# Design review: a nanobody against TmoS

The target was the sensor histidine kinase TmoS from Planctomycetia, possibly a single domain of it.

Target sequence: MSAIDLPMIKLPAPAPKSRRAKHEVLWVDDDPNLTAAYARRLLRRSFHVTPASDGMQGYWLTLMNRPDVIVTDLRMPRWEGQDLLECLQENQATAGIPTIVLSGYANQAKGYGLAAKNVVAVLQKPVDFKVLEAVLRRCVS

Starting nanobody, numbered sequentially along the chain: QVQLVESGGGLVQAGGSLRLSCAASGSDLSEKVVGWYRQAPGKQRELVAAINSRDNTLYADSVKGRFTLSRDNAKNTVYLQMNSLKPEDTAVYYCNVPDVYNYWGQGTQVTVSS

Predicted structure:
């Protein structure tokens, strides 16, 4: 129960948010080559991707550098994506960040167990880049 | 390519101090989040402390008040000053920098004897 064991970490008073030249995406996925491939394409579309290899790192990075949008895989060796979603929703500092879920099991992700308000889309893997970019644009507009 | 080299680990008696260093090449640490993680035998890797590009820091509750992060941008190095060390601080300590890939150092062993 990794989400239950994570202490609620309060962020220090945040530095003033400056205008960003690029939209900040946190990508939580245990496949580093896939993440890097999307990151390269997204950079050309004004999205900067920061990788996280599991939900614990994803949560920690969210607290340190609040992203504009989170993309997370549902299945990971430690801290599954559902555990991450629960932690994000329970912390006021992170509950408002739009989150996109990637899943190889669309029916599992769509109807079963996902109740988080900040999940704005569930996309089935493999994800069409045009679809991904369109959803990301809606999250940051 | 990004390379991270941790140093400063060793054996110390309880109550002692160590300073860990994470030196980087191929990545400008002044613009990144730098994290220190640790892993004790049989346990999951856990975050210890992190510093972002604006020098905001975050510490795990178990180390708060005893450990201090600092940055030397001229040397492209982040330091973890560990004071009042306890046997439960015994672990391999890893430096982490999320950049294009999620980069990790090789780790440095810290052993605190009672």
């Amino acid at each position: 129960m990794s989400a239950i064991d994570l202490p609620m970490i309060k962020l220090p008073a945040p530095a003033p948010k400056s205008r960003r030249a690029k939209h900040e995406v946190l990508w939580v996925d245990d496949d580093p080559n896939l993440t890097a491939a999307y990151a390269r394409r997204l950079l050309r579309r004004s999205f900067h991707v920061t990788p996280a290899s599991d939900g614990m790192q994803g949560y920690w990075l969210t607290l340190m550098n609040r992203p504009d949008v989170i993309v997370t895989d549902l299945r990971m060796p430690r801290w599954e994506g559902q555990d991450l979603l629960e932690c994000l929703q329970e912390n006021q500092a992170t509950a408002g960040i739009p989150t996109i879920v990637l899943s190889g099991y669309a029916n599992q992700a769509k109807g079963y167990g996902l109740a988080a308000k900040n999940v704005v889309a569930v996309l089935q893997k493999p994800v069409d880049f045009k679809v991904l970019e369109a959803v990301l644009r809606r999250c940051v507009s | 390519q990004v390379q991270l080299v941790e140093s400063g680990g060793g054996l110390v008696q309880a109550g002692g101090s160590l300073r860990l260093s994470c030196a980087a090449s191929g990545s400008d640490l002044s613009e990144k989040v730098v994290g220190w993680y640790r892993q004790a035998p049989g346990k999951q890797r856990e975050l210890v402390a992190a510093i972002n590009s604006r020098d905001n820091t975050l510490y795990a509750d178990s180390v708060k008040g005893r450990f201090t992060l600092s940055r030397d941008n001229a040397k492209n190095t982040v330091y973890l000053q560990m004071n009042s060390l306890k046997p439960e601080d015994t672990a391999v300590y890893y430096c982490n920098v999320p950049d294009v890939y999620n980069y990790w150092g090789q780790g440095t062993q810290v052993t605190v004897s009672s």

Every structure and binding outcome described here was predicted by computation, and none was measured.

## CDR2 and CDR3 around the target's Met64 and Gln57

Trial 1 made the edit Thr57→Ser in the binder's CDR2, where threonine had no steady contact with the target. The predicted consequence was that binding held, and the starting design remained the incumbent. Serine made no steady contact either, so the missing methyl group probably had little to do at the interface.

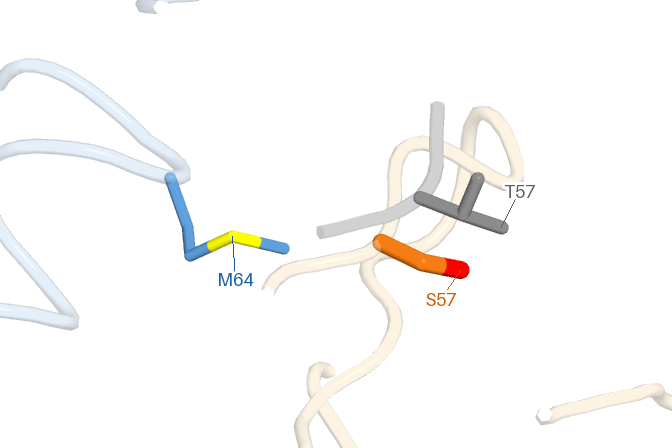
Thr57→Ser near the target's Met64, with the old side chain gray, the new one orange and target residues blue. Only one of the repeated predictions is pictured each time, with dashes for its possible hydrogen bonds; the text goes by what most predictions agree on, which may be fewer bonds.

Trial 2, Asn102→Leu, replaced a CDR3 residue that hydrogen-bonded to the target's Gln57. The variant's modelled interaction lost strength against the incumbent, and the edit was dropped. It could not be placed on the target with confidence. Leucine is close to asparagine in size but its side chain cannot hydrogen-bond, which may explain the loss.

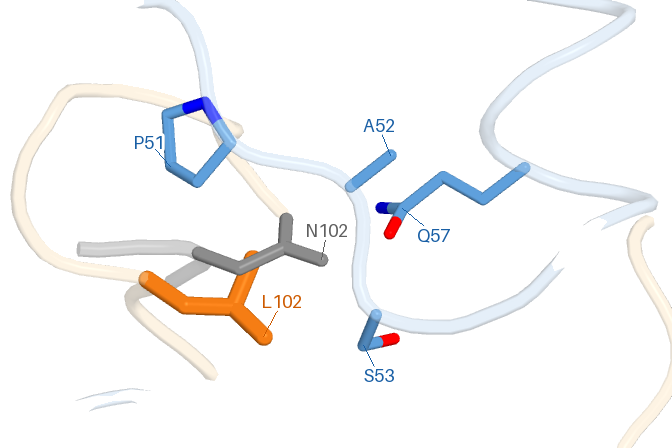
Asn102→Leu beside the target's Pro51, Ser53 and Gln57.

Trial 3 tested Ile51→Leu at a CDR2 position that only grazed the target's Met64. Predicted binding suffered, so isoleucine stayed. No reliable pose emerged, which so faint a contact does not explain. Isoleucine's branching may help hold the loop in shape.

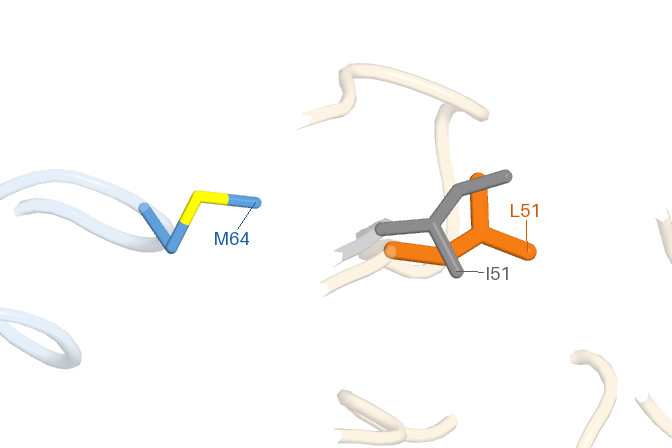
Ile51→Leu near the target's Met64.

In trial 4, Pro98→Phe changed a CDR3 residue that rested against the target's Thr50, Pro51 and Leu61. Binding was predicted to worsen, and proline was retained. The variant had no trustworthy placement. Proline is compact and restrains the backbone, so phenylalanine may have both crowded the site and loosened the loop.

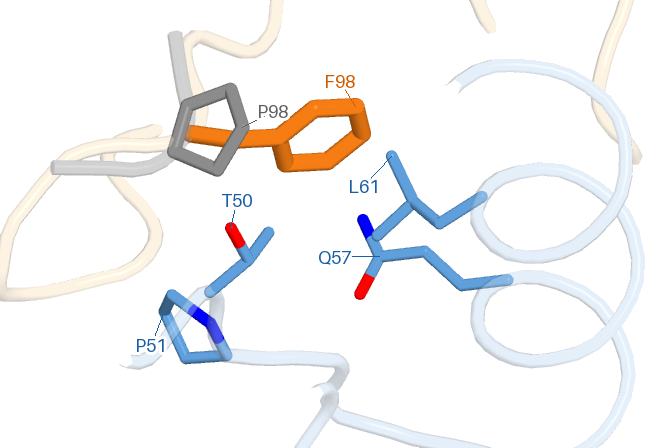
Pro98→Phe among the target's Thr50, Pro51, Gln57 and Leu61.

Trial 5, Asp99→Asn, removed the charge from a CDR3 residue that brushed the target's Val49 and Pro51. The computed interaction was weaker than the incumbent's, and the edit was discarded. The pose became uncertain. As the two side chains have nearly the same shape, the carboxylate itself may matter, though these light contacts did not show why.

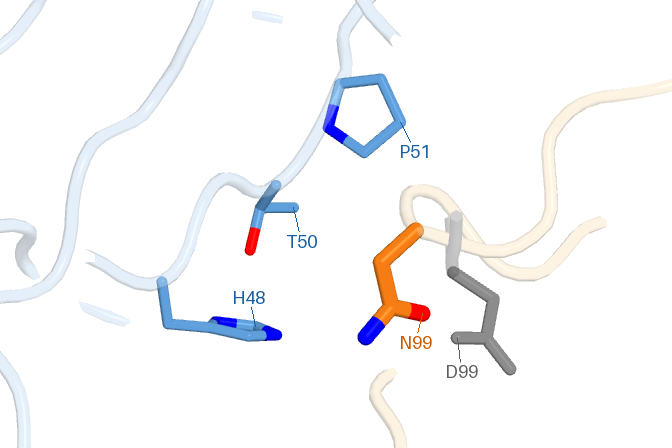
Asp99→Asn, laid onto the earlier design's pose, near the target's His48, Thr50 and Pro51.

Trial 6 combined Val100→Ile + Asn102→Arg in CDR3. The valine lightly touched the target's Ala36 and Pro51, and the asparagine bonded to its Gln57. For this pair, predicted binding declined and the incumbent stood. There was no dependable pose, and the edits could not be separated. A long, charged arginine might poorly reproduce asparagine's short-range hydrogen bond.

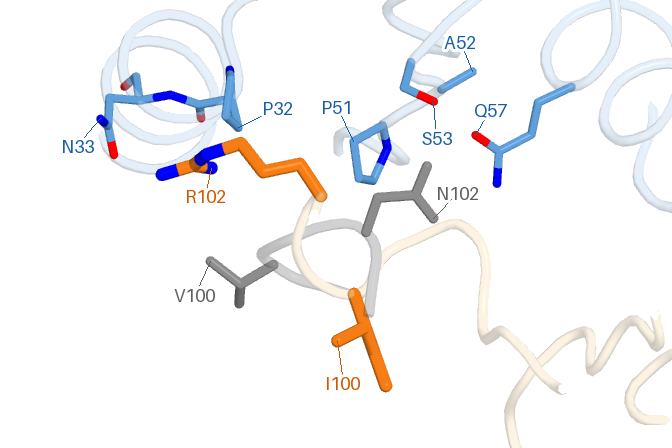
Val100→Ile + Asn102→Arg, laid onto the earlier design's pose, near the target's Pro32, Pro51 and Gln57.

Trial 7 made Gly35→Glu + Arg54→Trp, in CDR1 and CDR2 respectively. Neither old residue had a steady target contact. Predicted binding improved greatly, and the variant became the incumbent. Glu35 lay against the target's Gln57 and hydrogen-bonded to it, while Trp54 just reached the target's Lys17. Glutamate plausibly supplied an acceptor where glycine had left room, and removing arginine may have eased repulsion from a basic stretch of the target. Neither edit could be credited alone.

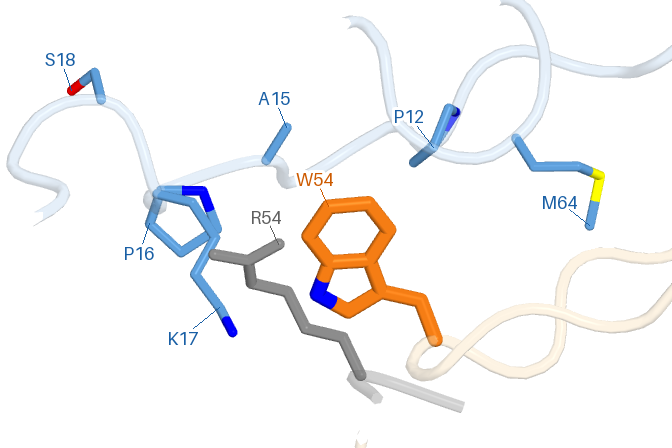
Arg54→Trp beside the target's Pro12, Ala15, Pro16 and Lys17.

## CDR3 beside the target's Ala36

Trial 8, Tyr101→Asp + Asn102→Asp, altered a tyrosine that lay on the target's Pro32 and Ala36 and the asparagine that bonded to its Gln57. The modelled interaction lost a great deal of strength, and both edits were set aside. No convincing pose was found. Likely causes include placing charge against a nonpolar patch, losing asparagine's hydrogen-bond donor, and repulsion among closely spaced aspartates in the loop.

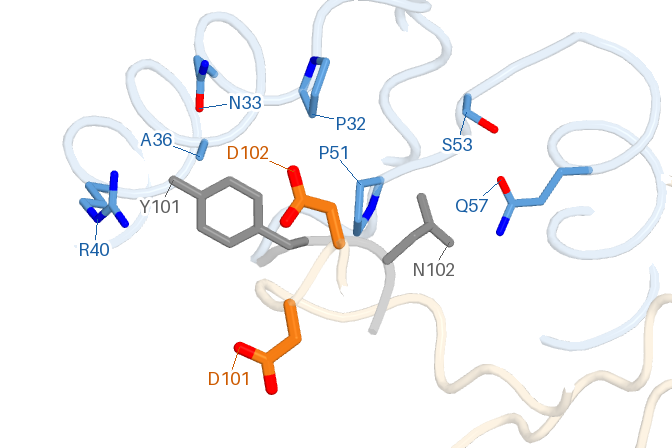
Tyr101→Asp + Asn102→Asp, laid onto the earlier design's pose, near the target's Pro32, Ala36, Arg40 and Gln57.

Trial 9 changed that same tyrosine alone, with Tyr101→Ile. Here predicted binding improved, making this the new incumbent. Ile101 kept the contact with the target's Ala36 and gave up Pro32. Elsewhere, the binder's Asp99 gained a hydrogen bond to the target's His48, its Val100 formed a backbone-to-backbone hydrogen bond with the target's Val49, and its Val33 met the target's Asn65. The smaller hydrophobic side chain seems to have let CDR3 settle against the target's strand.

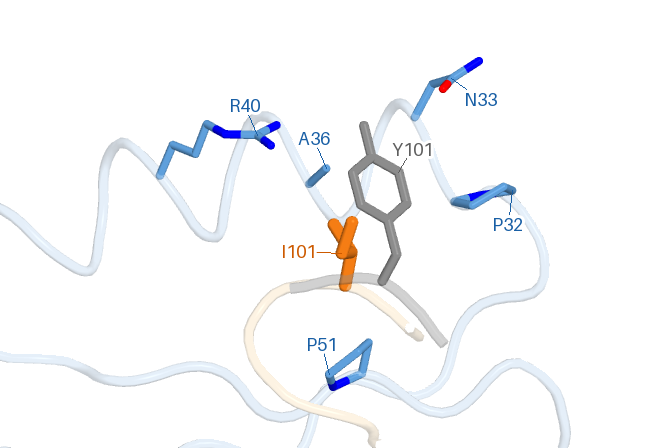
Tyr101→Ile near the target's Pro32, Asn33, Ala36 and Arg40.

## The target's Trp60 helix and His48 strand

Trial 10, Tyr59→His, involved a CDR2 residue that skimmed the target's Trp60. Binding was predicted to hold, and the incumbent was unchanged. Histidine made the same marginal contact, while the binder's Val33 lost touch with the target's Asn65. Neither the type of ring nor that Val33 contact appeared to matter much.

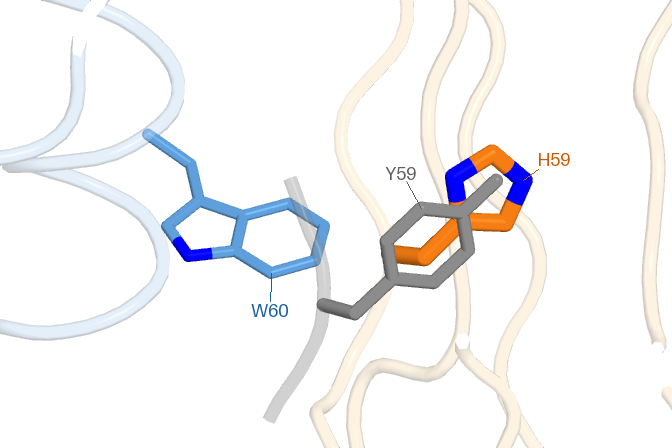
Tyr59→His beside the target's Trp60.

Trial 11 paired Leu58→Ile + Val100→Ile. In CDR2, the leucine nestled against the target's Pro7, Ile9, Trp60, Leu63 and Met64, while the CDR3 valine bonded through its backbone to the target's Val49. The computed interaction kept about the incumbent's strength, and the edits were not adopted. Ile58 lost the target's Ile9 but held the rest. Ile100 preserved the backbone bond and added packing against the target's His48. Both sites seemed to tolerate similar aliphatic residues, although a gain and a loss could have cancelled.

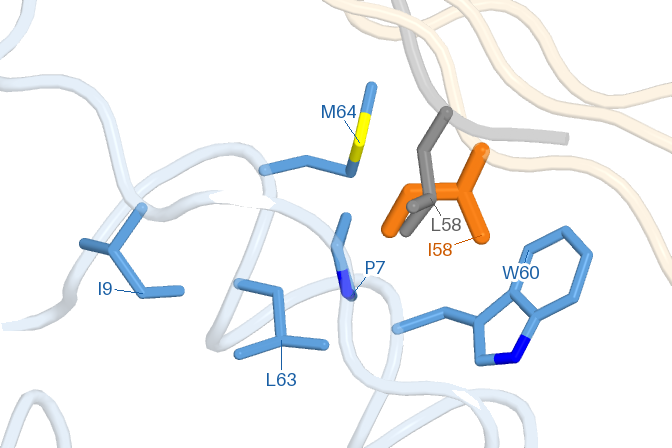
Leu58→Ile among the target's Pro7, Ile9, Trp60, Leu63 and Met64.

Trial 12, Glu35→Lys, reversed the charge of the CDR1 residue that lay against and bonded to the target's Gln57. Predicted binding suffered badly, so glutamate stayed. The variant had no reliable pose. Lysine cannot accept a hydrogen bond with its side chain, but glycine could not either and still allowed a pose. Lysine's length or positive charge therefore probably did additional harm.

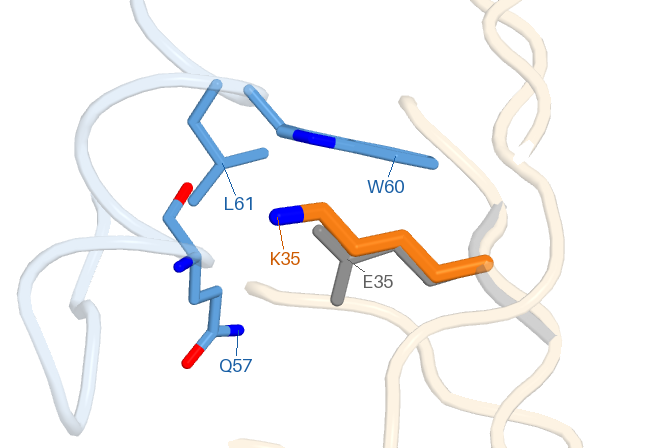
Glu35→Lys, laid onto the earlier design's pose, near the target's Gln57, Trp60 and Leu61.

In trial 13, Asp99→Tyr replaced the CDR3 residue now hydrogen-bonded to the target's His48. Binding was predicted to worsen sharply, and the edit was rejected. Tyrosine leaned on His48 without the hydrogen bond. The binder's Pro98 also lost the target's Thr50, and its Val33 lost the target's Asn65. The ring may have displaced the loop. Together with the asparagine variant, this suggested a preference for a small acidic side chain.

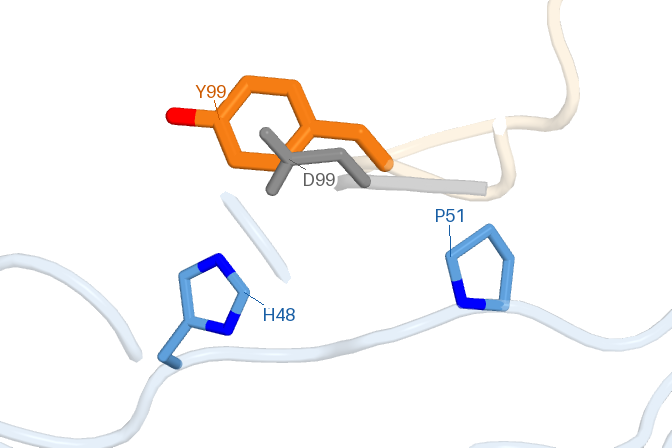
Asp99→Tyr beside the target's His48 and Pro51.

Trial 14, Leu58→Tyr, returned to the binder's leucine among the target's Pro7, Ile9, Trp60, Leu63 and Met64. The modelled interaction was far weaker than the incumbent's, and leucine was kept. Tyrosine still reached Pro7 and Trp60 but lost Ile9, Leu63 and Met64. A long, flat ring with a polar tip apparently fitted this hydrophobic site less well than either branched aliphatic residue.

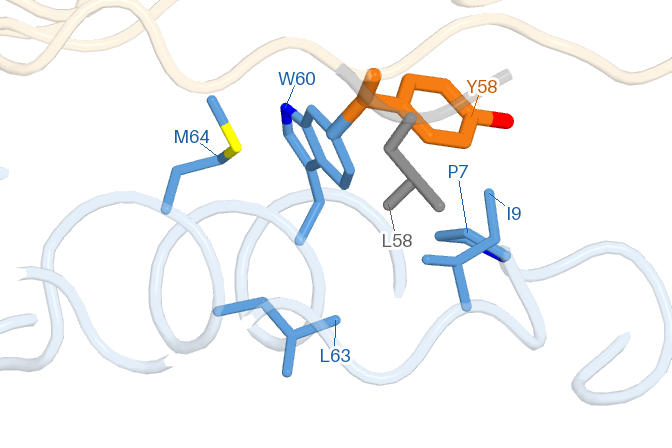
Leu58→Tyr among the target's Pro7, Ile9, Trp60, Leu63 and Met64.

Trial 15 combined Ala50→Asp + Ile51→Asn + Pro98→Arg. In CDR2, the alanine sat against the target's Trp60 and the isoleucine grazed its Met64, while the CDR3 proline contacted its Thr50, Pro51 and Leu61. Predicted binding fell steeply, and nothing was carried forward. The variant could not be placed confidently. Introducing charges against largely nonpolar surfaces was probably costly, as losing the proline's restraint may have been, but no single edit could be blamed.

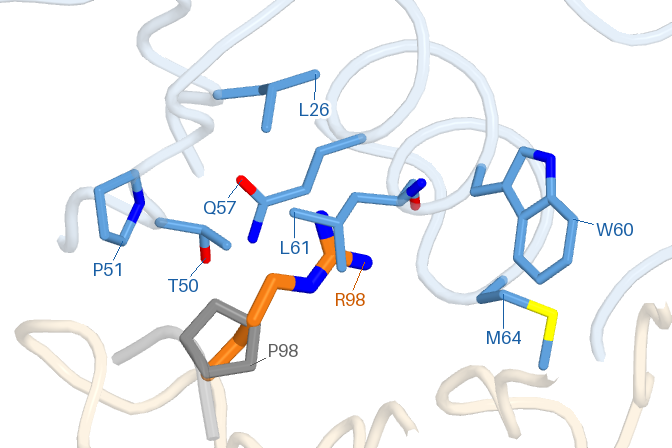
Pro98→Arg, laid onto the earlier design's pose, near the target's Thr50, Pro51, Gln57 and Leu61.

## CDR2 along the target's proline-rich segment

Trial 16 made Glu35→Gly + Trp54→Tyr + Ile101→Tyr. The glutamate bonded to the target's Gln57, the tryptophan by now lay along its Pro14, Ala15 and Pro16, and the isoleucine touched its Ala36. The predicted result was much worse binding, and the incumbent stood.

Gly35 made no steady contact, and Tyr54 kept only Ala15. Tyr101 touched the target's Pro32 and Ala36 and hydrogen-bonded to its Asn33, while the binder's Asn96 bonded to the target's Gln57. However, the bonds from the binder's Asp99 and Val100 to the target's strand disappeared. That mirrored trial 9, suggesting that tyrosine at position 101 hinders strand pairing, though each edit's share of the loss remained unknown.

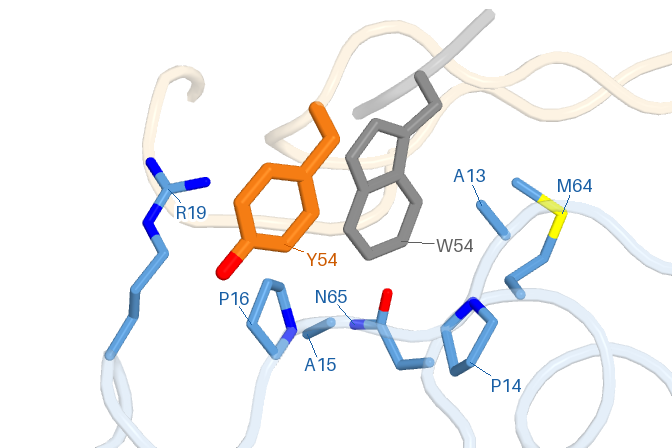
Trp54→Tyr beside the target's Pro14, Ala15 and Pro16.

Trial 17 tested Asn56→Asp + Thr57→Asn + Tyr59→His in CDR2. All the old contacts were faint: the asparagine with the target's Pro12, Ala13 and Met64, the threonine with its Ile9 and Met64, and the tyrosine with its Trp60. The computed interaction gained strength, and the variant became the incumbent.

Asp56 settled against the target's Pro12, while Asn57 and His59 only brushed its Met64 and Trp60, respectively. The binder's Trp54 lost the target's Pro14, and its Val33 lost the target's Asn65. Since Tyr59→His alone had changed little, the gain probably involved the other edits or the combination. Negative charge might suit a segment containing the target's Lys10, but no salt bridge appeared and the contacts explained little.

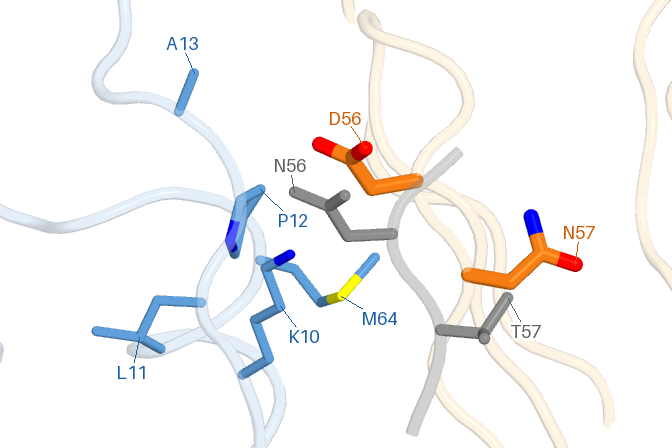
Asn56→Asp + Thr57→Asn near the target's Lys10, Pro12, Ala13 and Met64.

Trial 18, Asp56→Thr + Asn102→Asp, changed the binder residues that contacted the target's Pro12 and bonded to its Gln57, respectively. Predicted binding suffered heavily, and neither edit was kept. No credible pose remained. Every variant lacking Asn102 had lost its pose, which pointed toward that position, although a contribution from Thr56 could not be excluded.

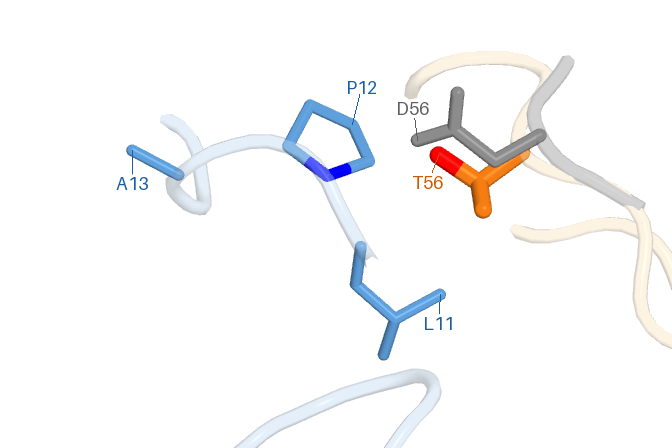
Asp56→Thr near the target's Leu11, Pro12 and Ala13.

## What the target wants from a binder

The best design overall came from trial 17 and carried Gly35→Glu + Arg54→Trp + Asn56→Asp + Thr57→Asn + Tyr59→His + Tyr101→Ile. Its interface was modelled with confidence, and it was predicted to bind far better than the starting design.

Final sequence: QVQLVESGGGLVQAGGSLRLSCAASGSDLSEKVVEWYRQAPGKQRELVAAINSWDDNLHADSVKGRFTLSRDNAKNTVYLQMNSLKPEDTAVYYCNVPDVINYWGQGTQVTVSS

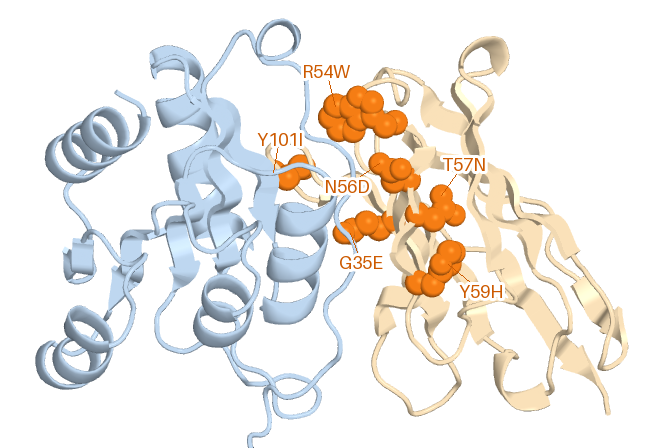
The whole final complex, with the target pale blue, the binder pale orange and the side chains that differ from the start as orange spheres.

The predictions favored nonpolar cover for the target's Trp60, Leu61, Leu63 and Met64, supplied by the binder's Val33, Leu47, Ala50 and Leu58. Position 58 preferred a branched aliphatic side chain to tyrosine. Beside this patch, the binder's Asn52 hydrogen-bonded to the backbone of the target's Met64, and the target's Gln57 was best served by Glu35 and Asn102.

In CDR3, the predictions favored proline at 98, aspartate at 99 facing the target's His48, valine or isoleucine at 100 pairing with its Val49 backbone, and isoleucine at 101 against its Ala36. In CDR2, the binder's Trp54 and Asp56 met the target's proline-rich segment, though neither was tested alone. Binder positions 57 and 59 were peripheral and tolerated conservative edits.

The predictions argued against lysine at binder position 35, aromatic rings at 58, 98, 99 or 101, and replacing Ile51 or Asn102. Charges placed against the nonpolar surfaces also looked unfavorable, although that evidence came only from combined edits.